# Designing a minibinder for bacterial phosphoglycolate phosphatase

The target was a bacterial phosphoglycolate phosphatase.

Target sequence: MGYRLIIFDFDGTLADSAAWFAGALNGVARRYGFREIDLAEMARLRGRPNREIMQALKVSPWKLPFIAAHIRKLAAEAAPSIDLFPGVADMLRRLSARGVKVAIVSSNSEAVVRRVLGPELAGLVAHYGCGASIFGKAAKFRQVIRAAGVADADVLSVGDEVRDIEAARKVRLAAGAVTWGYATPEILQAQRPSAMFETTDDVLREAGLCGI

Starting binder: GDFDLDYDGEKKKKHDNKSGGMKVIKGTQKEVKKFAKKSKDASKKVLKIIKQLQKALKKLMKKIKKAKTEDDEYDVMMDAVEVVWVFMDLQAAQ

In silico complex, binder last:
Amino acid sequence: MGYRLIIFDFDGTLADSAAWFAGALNGVARRYGFREIDLAEMARLRGRPNREIMQALKVSPWKLPFIAAHIRKLAAEAAPSIDLFPGVADMLRRLSARGVKVAIVSSNSEAVVRRVLGPELAGLVAHYGCGASIFGKAAKFRQVIRAAGVADADVLSVGDEVRDIEAARKVRLAAGAVTWGYATPEILQAQRPSAMFETTDDVLREAGLCGI
Amino acid sequence: GDFDLDYDGEKKKKHDNKSGGMKVIKGTQKEVKKFAKKSKDASKKVLKIIKQLQKALKKLMKKIKKAKTEDDEYDVMMDAVEVVWVFMDLQAAQ
């Protein structure tokens, strides 16, 4: 059998929020006085460390809390119009049906995550490590693992960015990377994750769910 | 909640990065202190989070004072983002 717990990141992994973010970014740039960029430059910056992106956009460091708070508010308002990636709903149903526990670890509030998922899919998630944390993503991983009552070896972390792989390594979890999210496959591959997933079916196979 | 970061768009270009970062952290400390006074009868969980916020802000103030490079300032202010978000979440849950 595969894993007993799968911990998903939310934005860029389950929720297709990148298109919304790309559309919002230049309006935020105009408001806070940092550099506007076109789609080609956005694509070139995808998946780079946040510091590199902020420097390329010429964001003054002291503005970061204001910018981040504004974006967070806009994202909460946009939650009803953010779609899940193709196959995510089916994947969550199939994991739950087979008794594999699902957790979500995200900087987004639990309320926003639940609203994007809808009541059925939100009810399939066993543990939420959501919201802001002064102790970082690794602490959220430990929180949901403890709540699930599973050994670290039985846990798969699934995310779409380099920082997700790094956080999983801090707590010695298997780190899966999806290719359909924010970071490019090349950036993810360079981090040598435990597995790379092109589809939600690939995640199910890694979890030990063979076939339908 | 009552918490809102005081941002004046017309003055944003006049701050240097280190001075602006100190003002943001000090302003957040003031708002957390005000919230703590209003929350004396809150649950033990809420009081613990307030104490954690105050400790984190003291640490951020020490770090911003020691910052020598723009990279240092980004690191401190990225950590400040999470502290601000925790405070916002706490205010919203009151």
């Amino acid at each position: 059998m595969g894993y007993r717990l799968i911990i998903f990141d939310f934005d860029g992994t389950l929720a297709d929020s990148a298109a919304w973010f790309a559309g919002a970014l230049n309006g935020v740039a105009r408001r806070y006085g940092f550099r506007e960029i076109d789609l080609a430059e956005m694509a070139r910056l995808r998946g780079r460390p946040n510091r590199e992106i902020m420097q390329a956009l010429k964001v003054s460091p002291w503005k970061l809390p204001f910018i981040a708070a504004h974006i967070r508010k806009l994202a909460a308002e946009a939650a009803p119009s953010i779609d899940l990636f193709p196959g995510v709903a089916d994947m969550l149903r199939r994991l739950s049906a087979r008794g594999v526990k699902v957790a979500i670890v995200s900087s987004n509030s639990e309320a926003v995550v639940r609203r994007v998922l809808g009541p059925e899919l939100a009810g399939l998630v066993a543990h939420y490590g959501c919201g802001a944390s002064i102790f970082g993503k690794a602490a959220k991983f430990r929180q949901v693992i403890r709540a699930a009552g599973v050994a670290d070896a039985d846990v798969l972390s699934v995310g779409d960015e380099v920082r997700d792989i790094e956080a999983a390594r801090k707590v010695r979890l298997a780190a899966g990377a999806v290719t359909w999210g924010y970071a490019t496959p090349e950036i993810l591959q360079a981090q040598r994750p435990s597995a790379m997933f092109e589809t939600t079916d690939d995640v199910l196979r890694e979890a030990g769910l063979c076939g339908i | 909640g009552d918490f809102d970061l005081d941002y004046d768009g017309e003055k944003k270009k006049k701050h240097d990065n280190k001075s602006g970062g100190m003002k943001v952290i000090k302003g957040t400390q003031k708002e957390v202190k005000k919230f703590a006074k209003k929350s004396k009868d809150a649950s033990k969980k809420v009081l613990k989070i307030i104490k954690q916020l105050q400790k984190a802000l003291k640490k951020l103030m020490k770090k911003i004072k020691k910052a020598k490079t723009e990279d240092d300032e980004y690191d401190v202010m990225m950590d400040a983002v999470e502290v601000v978000w925790v405070f916002m979440d706490l205010q919203a849950a009151q």

All structures and effects on binding described here were computed, not measured.

## The first and fourth helices

The first candidate combined two binder swaps, Tyr7Lys and Trp85Glu. Tyr7, in helix 1, lay against the target's Tyr32, Trp62 and Phe66, while Trp85, in helix 4, met its Ala68, Arg72, Ser107 and Ala132. Predicted binding was unchanged, and the starting design remained the current lead. Lys7 found no lasting partner and Glu85 only grazed the surface, so the contacts did not explain this tolerance.

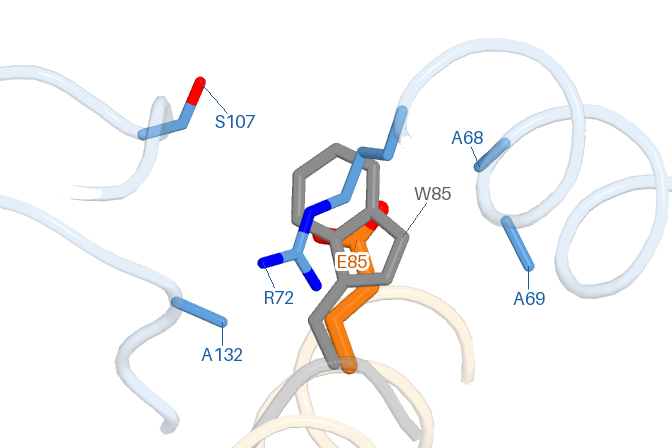
Trp85Glu near target Ala68, Arg72 and Ala132, with the old side chain gray, the new one orange and target residues blue. In every panel, a dashed line is a polar contact in that particular model; the description keeps to bonds found in a majority of the models.

Next came Leu5Val and Val81Tyr. The binder's loop residue Leu5 rested on target Pro65 and Phe66, and its Val81 on target Leu64 and Ala68. Predicted affinity was lower, and both swaps were dropped. Val5 lost its hold, while Tyr81 added target Pro65 as binder Tyr74 and Met77 gave up contacts. Either a shorter reach at 5 or crowding at 81 could have been responsible.

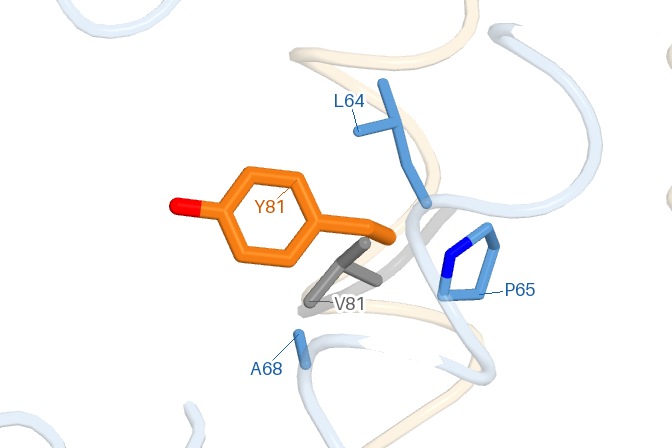
Val81Tyr beside target Leu64, Pro65 and Ala68.

Tyr7Asp replaced the ring lying on the target's aromatic patch, and His15Trp changed a loop residue with no regular target contact. Predicted binding stayed level, so neither was kept. Both new side chains stayed clear of the target, again suggesting that Tyr7 was dispensable in the starting design.

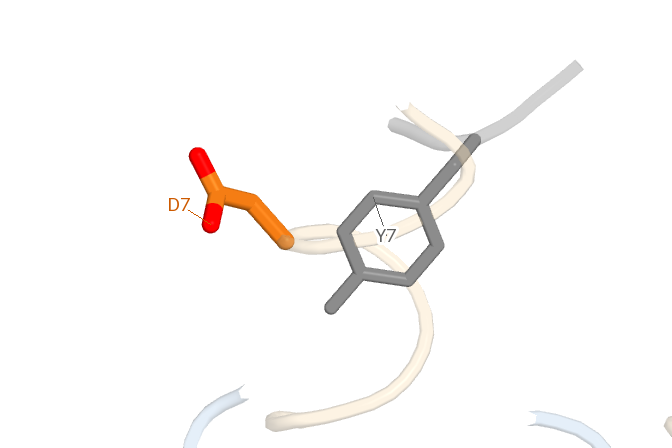
Tyr7Asp, with the old binder laid onto the new pose and no target residue close enough to draw.

Glu73Arg reversed the charge of a helix 4 residue that touched target Pro61. This left predicted binding unchanged and was not adopted. Arg73 met target Trp62 instead, as did binder Asn17 and Ile64, with no apparent net benefit.

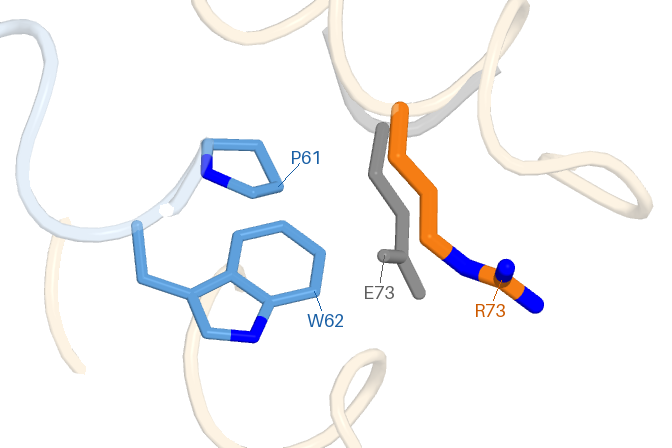
Glu73Arg with target Pro61 and Trp62.

Another candidate paired Ala80Pro with Trp85Asp. Ala80 only brushed target Pro65, whereas Trp85 spanned the surface from target Ala68 to Ala132. Predicted binding was greatly reduced, and the pair was discarded. The binder could no longer be placed reliably on the target. Proline may have disrupted helix 4, since it lacks the backbone hydrogen that helices use for bonding, but losing the tryptophan could also have contributed.

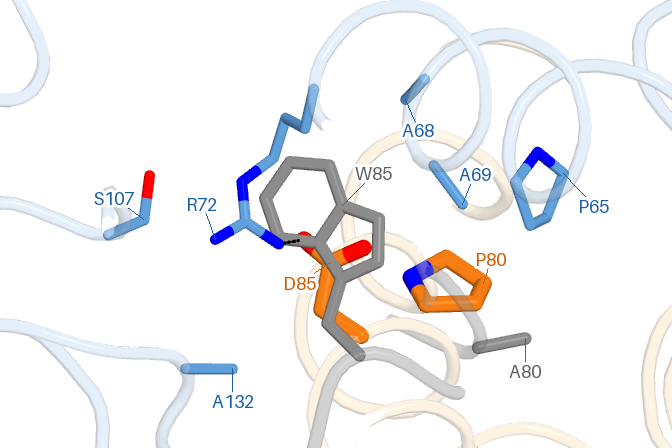
Trp85Asp and Ala80Pro with target Pro65, Ala68, Arg72 and Ala132.

## Around the target's Trp62 and Leu64

Glu10Val changed a helix 1 residue that had no consistent contact with the target. Predicted binding improved, and this candidate became the current lead. Val10 settled against target Trp62 and Phe66, whose rings probably suited a small hydrocarbon better than a carboxylate. Nearby, binder Tyr7 reached target Arg31 and hydrogen-bonded to the backbone of target Tyr32, while binder Asp8 formed a salt bridge with that arginine.

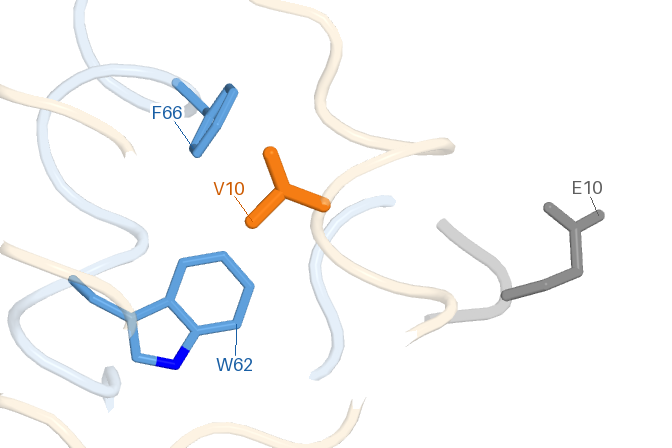
Glu10Val with target Trp62 and Phe66, the old binder laid onto the new pose.

Tyr74Trp and Met78Phe followed, a turn apart on helix 4. Tyr74 lay among target Arg51, Met54, Gln55, Pro61 and Leu64 and hydrogen-bonded to the backbone of target Val59. Met78 touched target Leu64. Predicted affinity was higher, so both swaps joined Val10 in the current lead.

Trp74 kept the same neighbors, trading the hydrogen bond for side-chain packing against Val59, and Phe78 covered target Asn50, Arg51 and Leu64. The broader rings probably buried more nonpolar surface, enough to offset hydrogen bonds also lost by binder Tyr7 and Asp71. Neither swap could be credited alone.

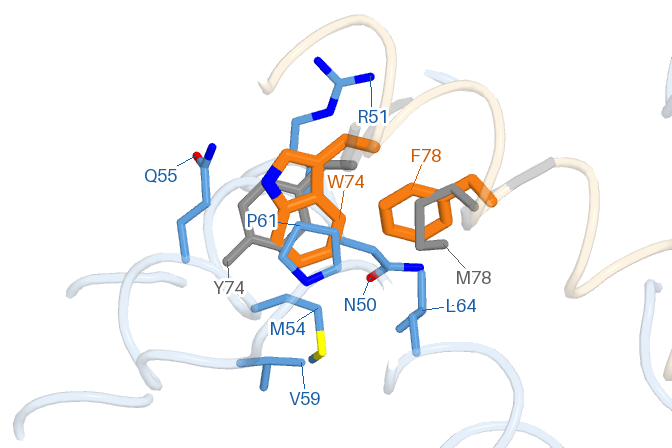
Tyr74Trp and Met78Phe among target Asn50, Arg51, Met54, Val59, Pro61 and Leu64.

## Along helix 4 and its neighbors

Val83Leu lengthened a side chain that just reached Ile134 in a target loop. With predicted binding unchanged, the current lead stood. Leu83 sat more fully against Ile134, but that contact seemed to be worth little.

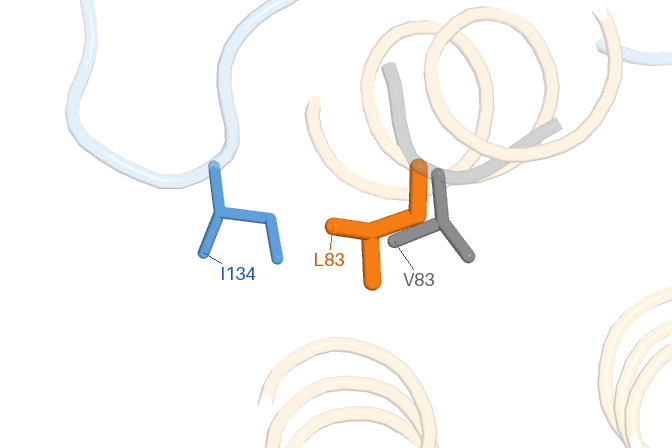
Val83Leu beside target Ile134.

Phe78Asp was then tried with Asp89Glu. Phe78 covered target Asn50, Arg51 and Leu64, while Asp89 made a salt bridge with target Arg72 and a hydrogen bond to the backbone of target Ala132. The pair reduced predicted binding and was set aside. Asp78 formed a salt bridge with Arg51 but gave up the ring's packing, and Glu89 lost both of the aspartate's polar bonds. The new charge pair apparently could not make up for the combined losses.

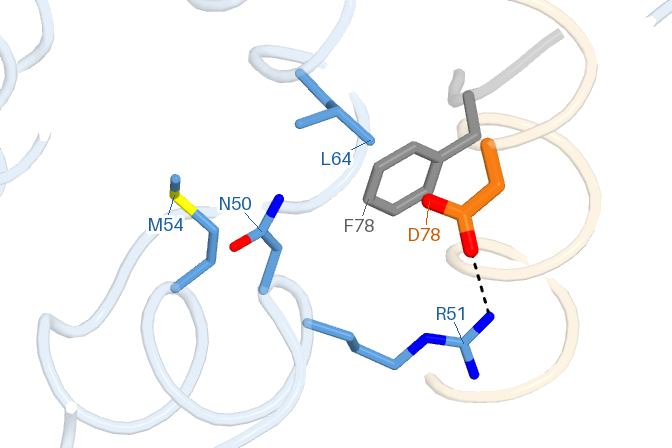
Phe78Asp near target Asn50, Arg51, Met54 and Leu64.

Val24Ile enlarged a helix 2 residue resting on target Pro65 and Phe66, while Trp74Tyr restored the original ring between target Arg51 and Leu64. Predicted affinity came out lower, and neither was retained. Ile24 kept the same partners and Tyr74 regained its hydrogen bond to target Val59, but binder Trp85 and Met88 lost contacts farther along the helix. This fitted a preference for tryptophan at 74, though the isoleucine could also have been the cause.

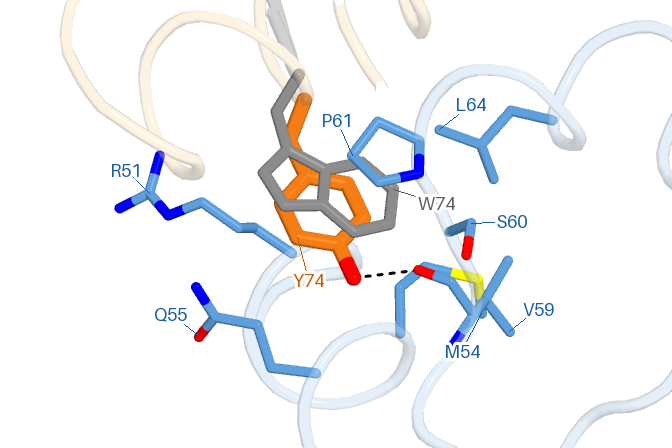
Trp74Tyr among target Arg51, Met54, Gln55, Val59, Pro61 and Leu64.

## The binder's N-terminal region

Lys11Phe and Asn17Trp introduced aromatic rings in helices 1 and 2. Lys11 had skimmed target Arg31 and Trp62, and Asn17 had touched target Pro61. Predicted binding was reduced, leaving the current lead in place. Phe11 nestled against target Tyr32, Trp62, Lys63 and Phe66, but binder Tyr7 lost Arg31, Tyr32 and Trp62, and Trp17 had no lasting contact. The phenylalanine may have competed for surface that was already occupied.

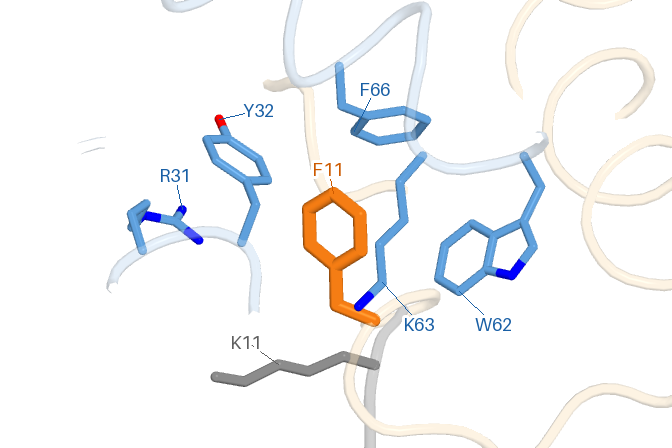
Lys11Phe with target Arg31, Tyr32, Trp62, Lys63 and Phe66.

Asp4Asn removed a charge from a loop residue with no stable target partner. It made no difference to predicted binding and was not carried forward. Asn4 likewise stayed off the target, which probably explained the indifference.

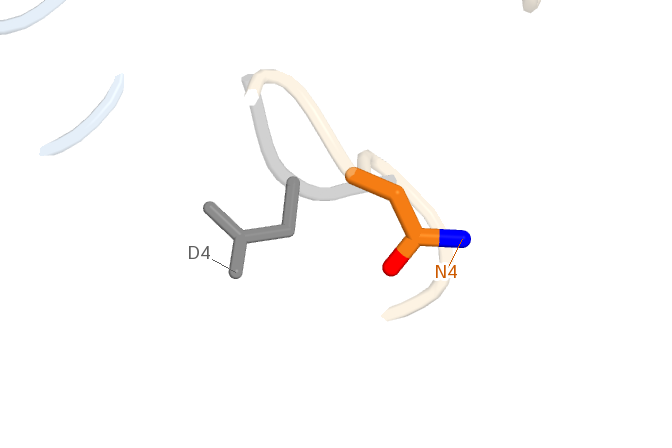
Asp4Asn, with no target residue close enough to draw.

## Around the target's Pro65 and the Ala132 loop

Val86Thr put a hydroxyl on a helix 4 residue that leaned on target Ala132 and Ser133. Predicted binding held steady, and the current lead kept valine. Thr86 made only glancing contact with those residues and target Ile134, suggesting that close packing here mattered little.

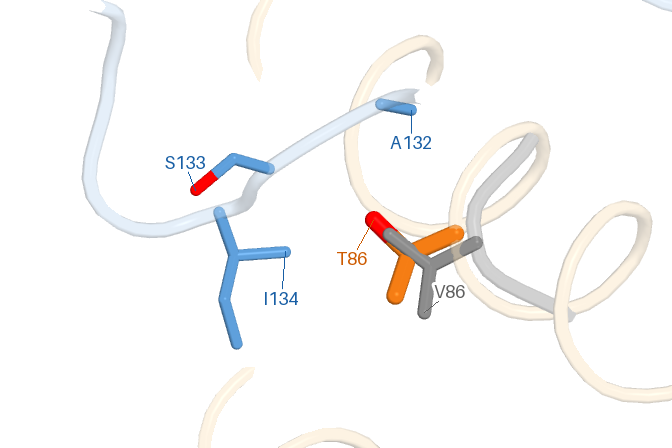
Val86Thr beside target Ala132, Ser133 and Ile134.

The next candidate carried Tyr7Ile and Ala80Phe. By now Tyr7 touched target Arg31, Tyr32, Trp62, Lys63 and Phe66, while Ala80 still only brushed target Pro65. Predicted affinity was much lower, and the candidate was dropped. Ile7 retained only Tyr32, and binder Asp8 lost its salt bridge. Phe80 pressed on Pro65, which binder Val24 and Met77 no longer touched.

Since earlier swaps at 7 had been tolerated, crowding by Phe80 was a plausible cause. However, Tyr7 might have become more important once Val10 was present.

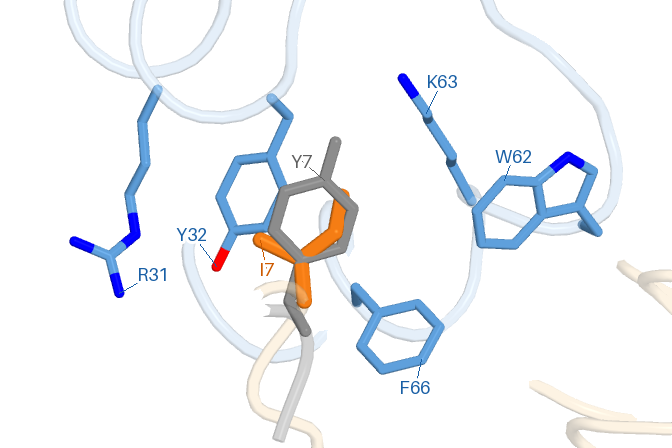
Tyr7Ile with target Arg31, Tyr32, Trp62, Lys63 and Phe66.

Glu73Ile came with Val83Ile. In the current lead, Glu73 had no persistent target contact and Val83 was at the fringe of target Ile134. Predicted binding was unchanged, and neither swap was taken up. Ile73 reached target Pro61, Ile83 remained marginal, and binder Glu82 lost its hydrogen bond to the backbone of target Ser133. Any gains and losses were presumably small or offsetting.

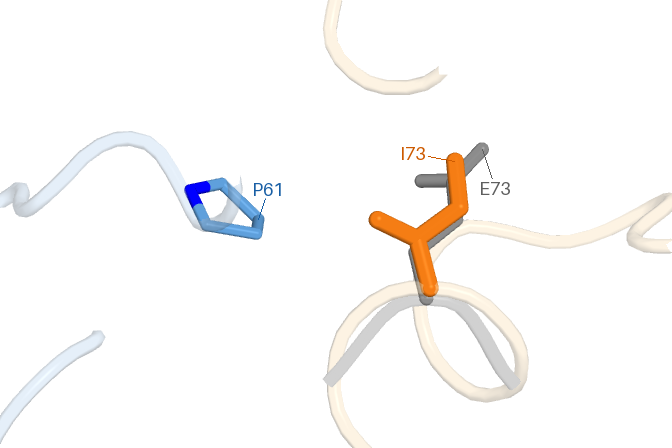
Glu73Ile beside target Pro61.

Ala56Leu enlarged a helix 3 residue that lightly touched target Ile134. There was no shift in predicted binding, so the current lead stayed. Leu56 made fuller contact with Ile134, while binder Glu82 again lost its hydrogen bond. As at position 83, extra packing on this isoleucine brought no net reward.

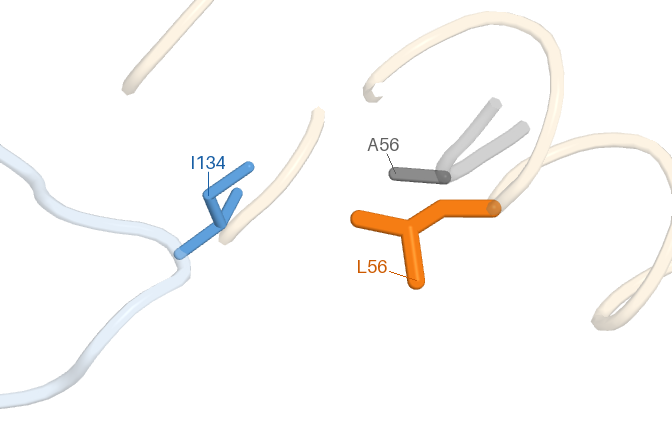
Ala56Leu beside target Ile134.

Trp85Asp was also tested alone. In the current lead, Trp85 lay against target Ala68, Arg72 and Ala132 and hydrogen-bonded to the Ala68 backbone. Predicted binding was reduced, and tryptophan was retained. Asp85 formed a salt bridge with Arg72 and still touched Ala132, but it lost Ala68, and binder Glu82 lost its hydrogen bond.

Glutamate had been tolerated here alongside Tyr7Lys in the starting design, so the penalty may have reflected aspartate's shorter reach, its poorer fit in helices, or the different background.

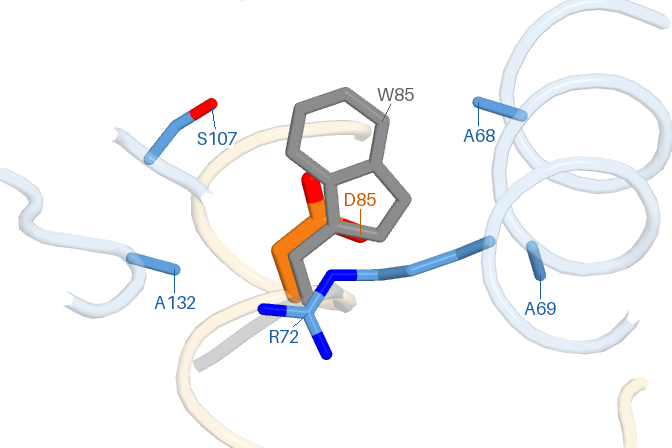
Trp85Asp with target Ala68, Ala69, Arg72, Ser107 and Ala132.

## The whole interface

The best design overall carried Glu10Val, Tyr74Trp and Met78Phe. Its predicted affinity was higher than the starting binder's, and its interface was modelled with confidence.

Final binder: GDFDLDYDGVKKKKHDNKSGGMKVIKGTQKEVKKFAKKSKDASKKVLKIIKQLQKALKKLMKKIKKAKTEDDEWDVMFDAVEVVWVFMDLQAAQ

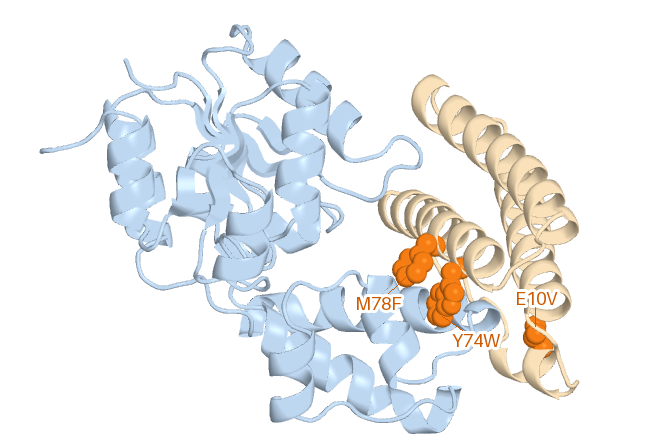
The final complex, with the target pale blue, the binder pale orange and side chains that differ from the start shown as orange spheres.

The predictions favored nonpolar coverage of the target's Pro61 to Phe66 stretch and the adjoining surface around Arg51. That meant a small hydrophobic side chain at binder position 10, facing target Trp62 and Phe66, and broad aromatics together at 74 and 78. Binder Leu5, Tyr7, Val24, Met77 and Val81 completed this nonpolar face, and tryptophan was preferred to aspartate at 85.

Around that core, the modelled interface paired binder acids with target arginines: Asp8 with Arg31, Asp71 and Asp75 with Arg51, and Asp89 with Arg72. Their individual worth was not isolated. Binder positions 4, 56, 73, 83 and 86 tolerated the swaps tried without any predicted gain.

The predictions argued against trading interface rings for aspartate, even when a salt bridge resulted. They also suggested keeping alanine at 80 and avoiding bulky rings at 11, 17 and 81, although those warnings all came from paired swaps.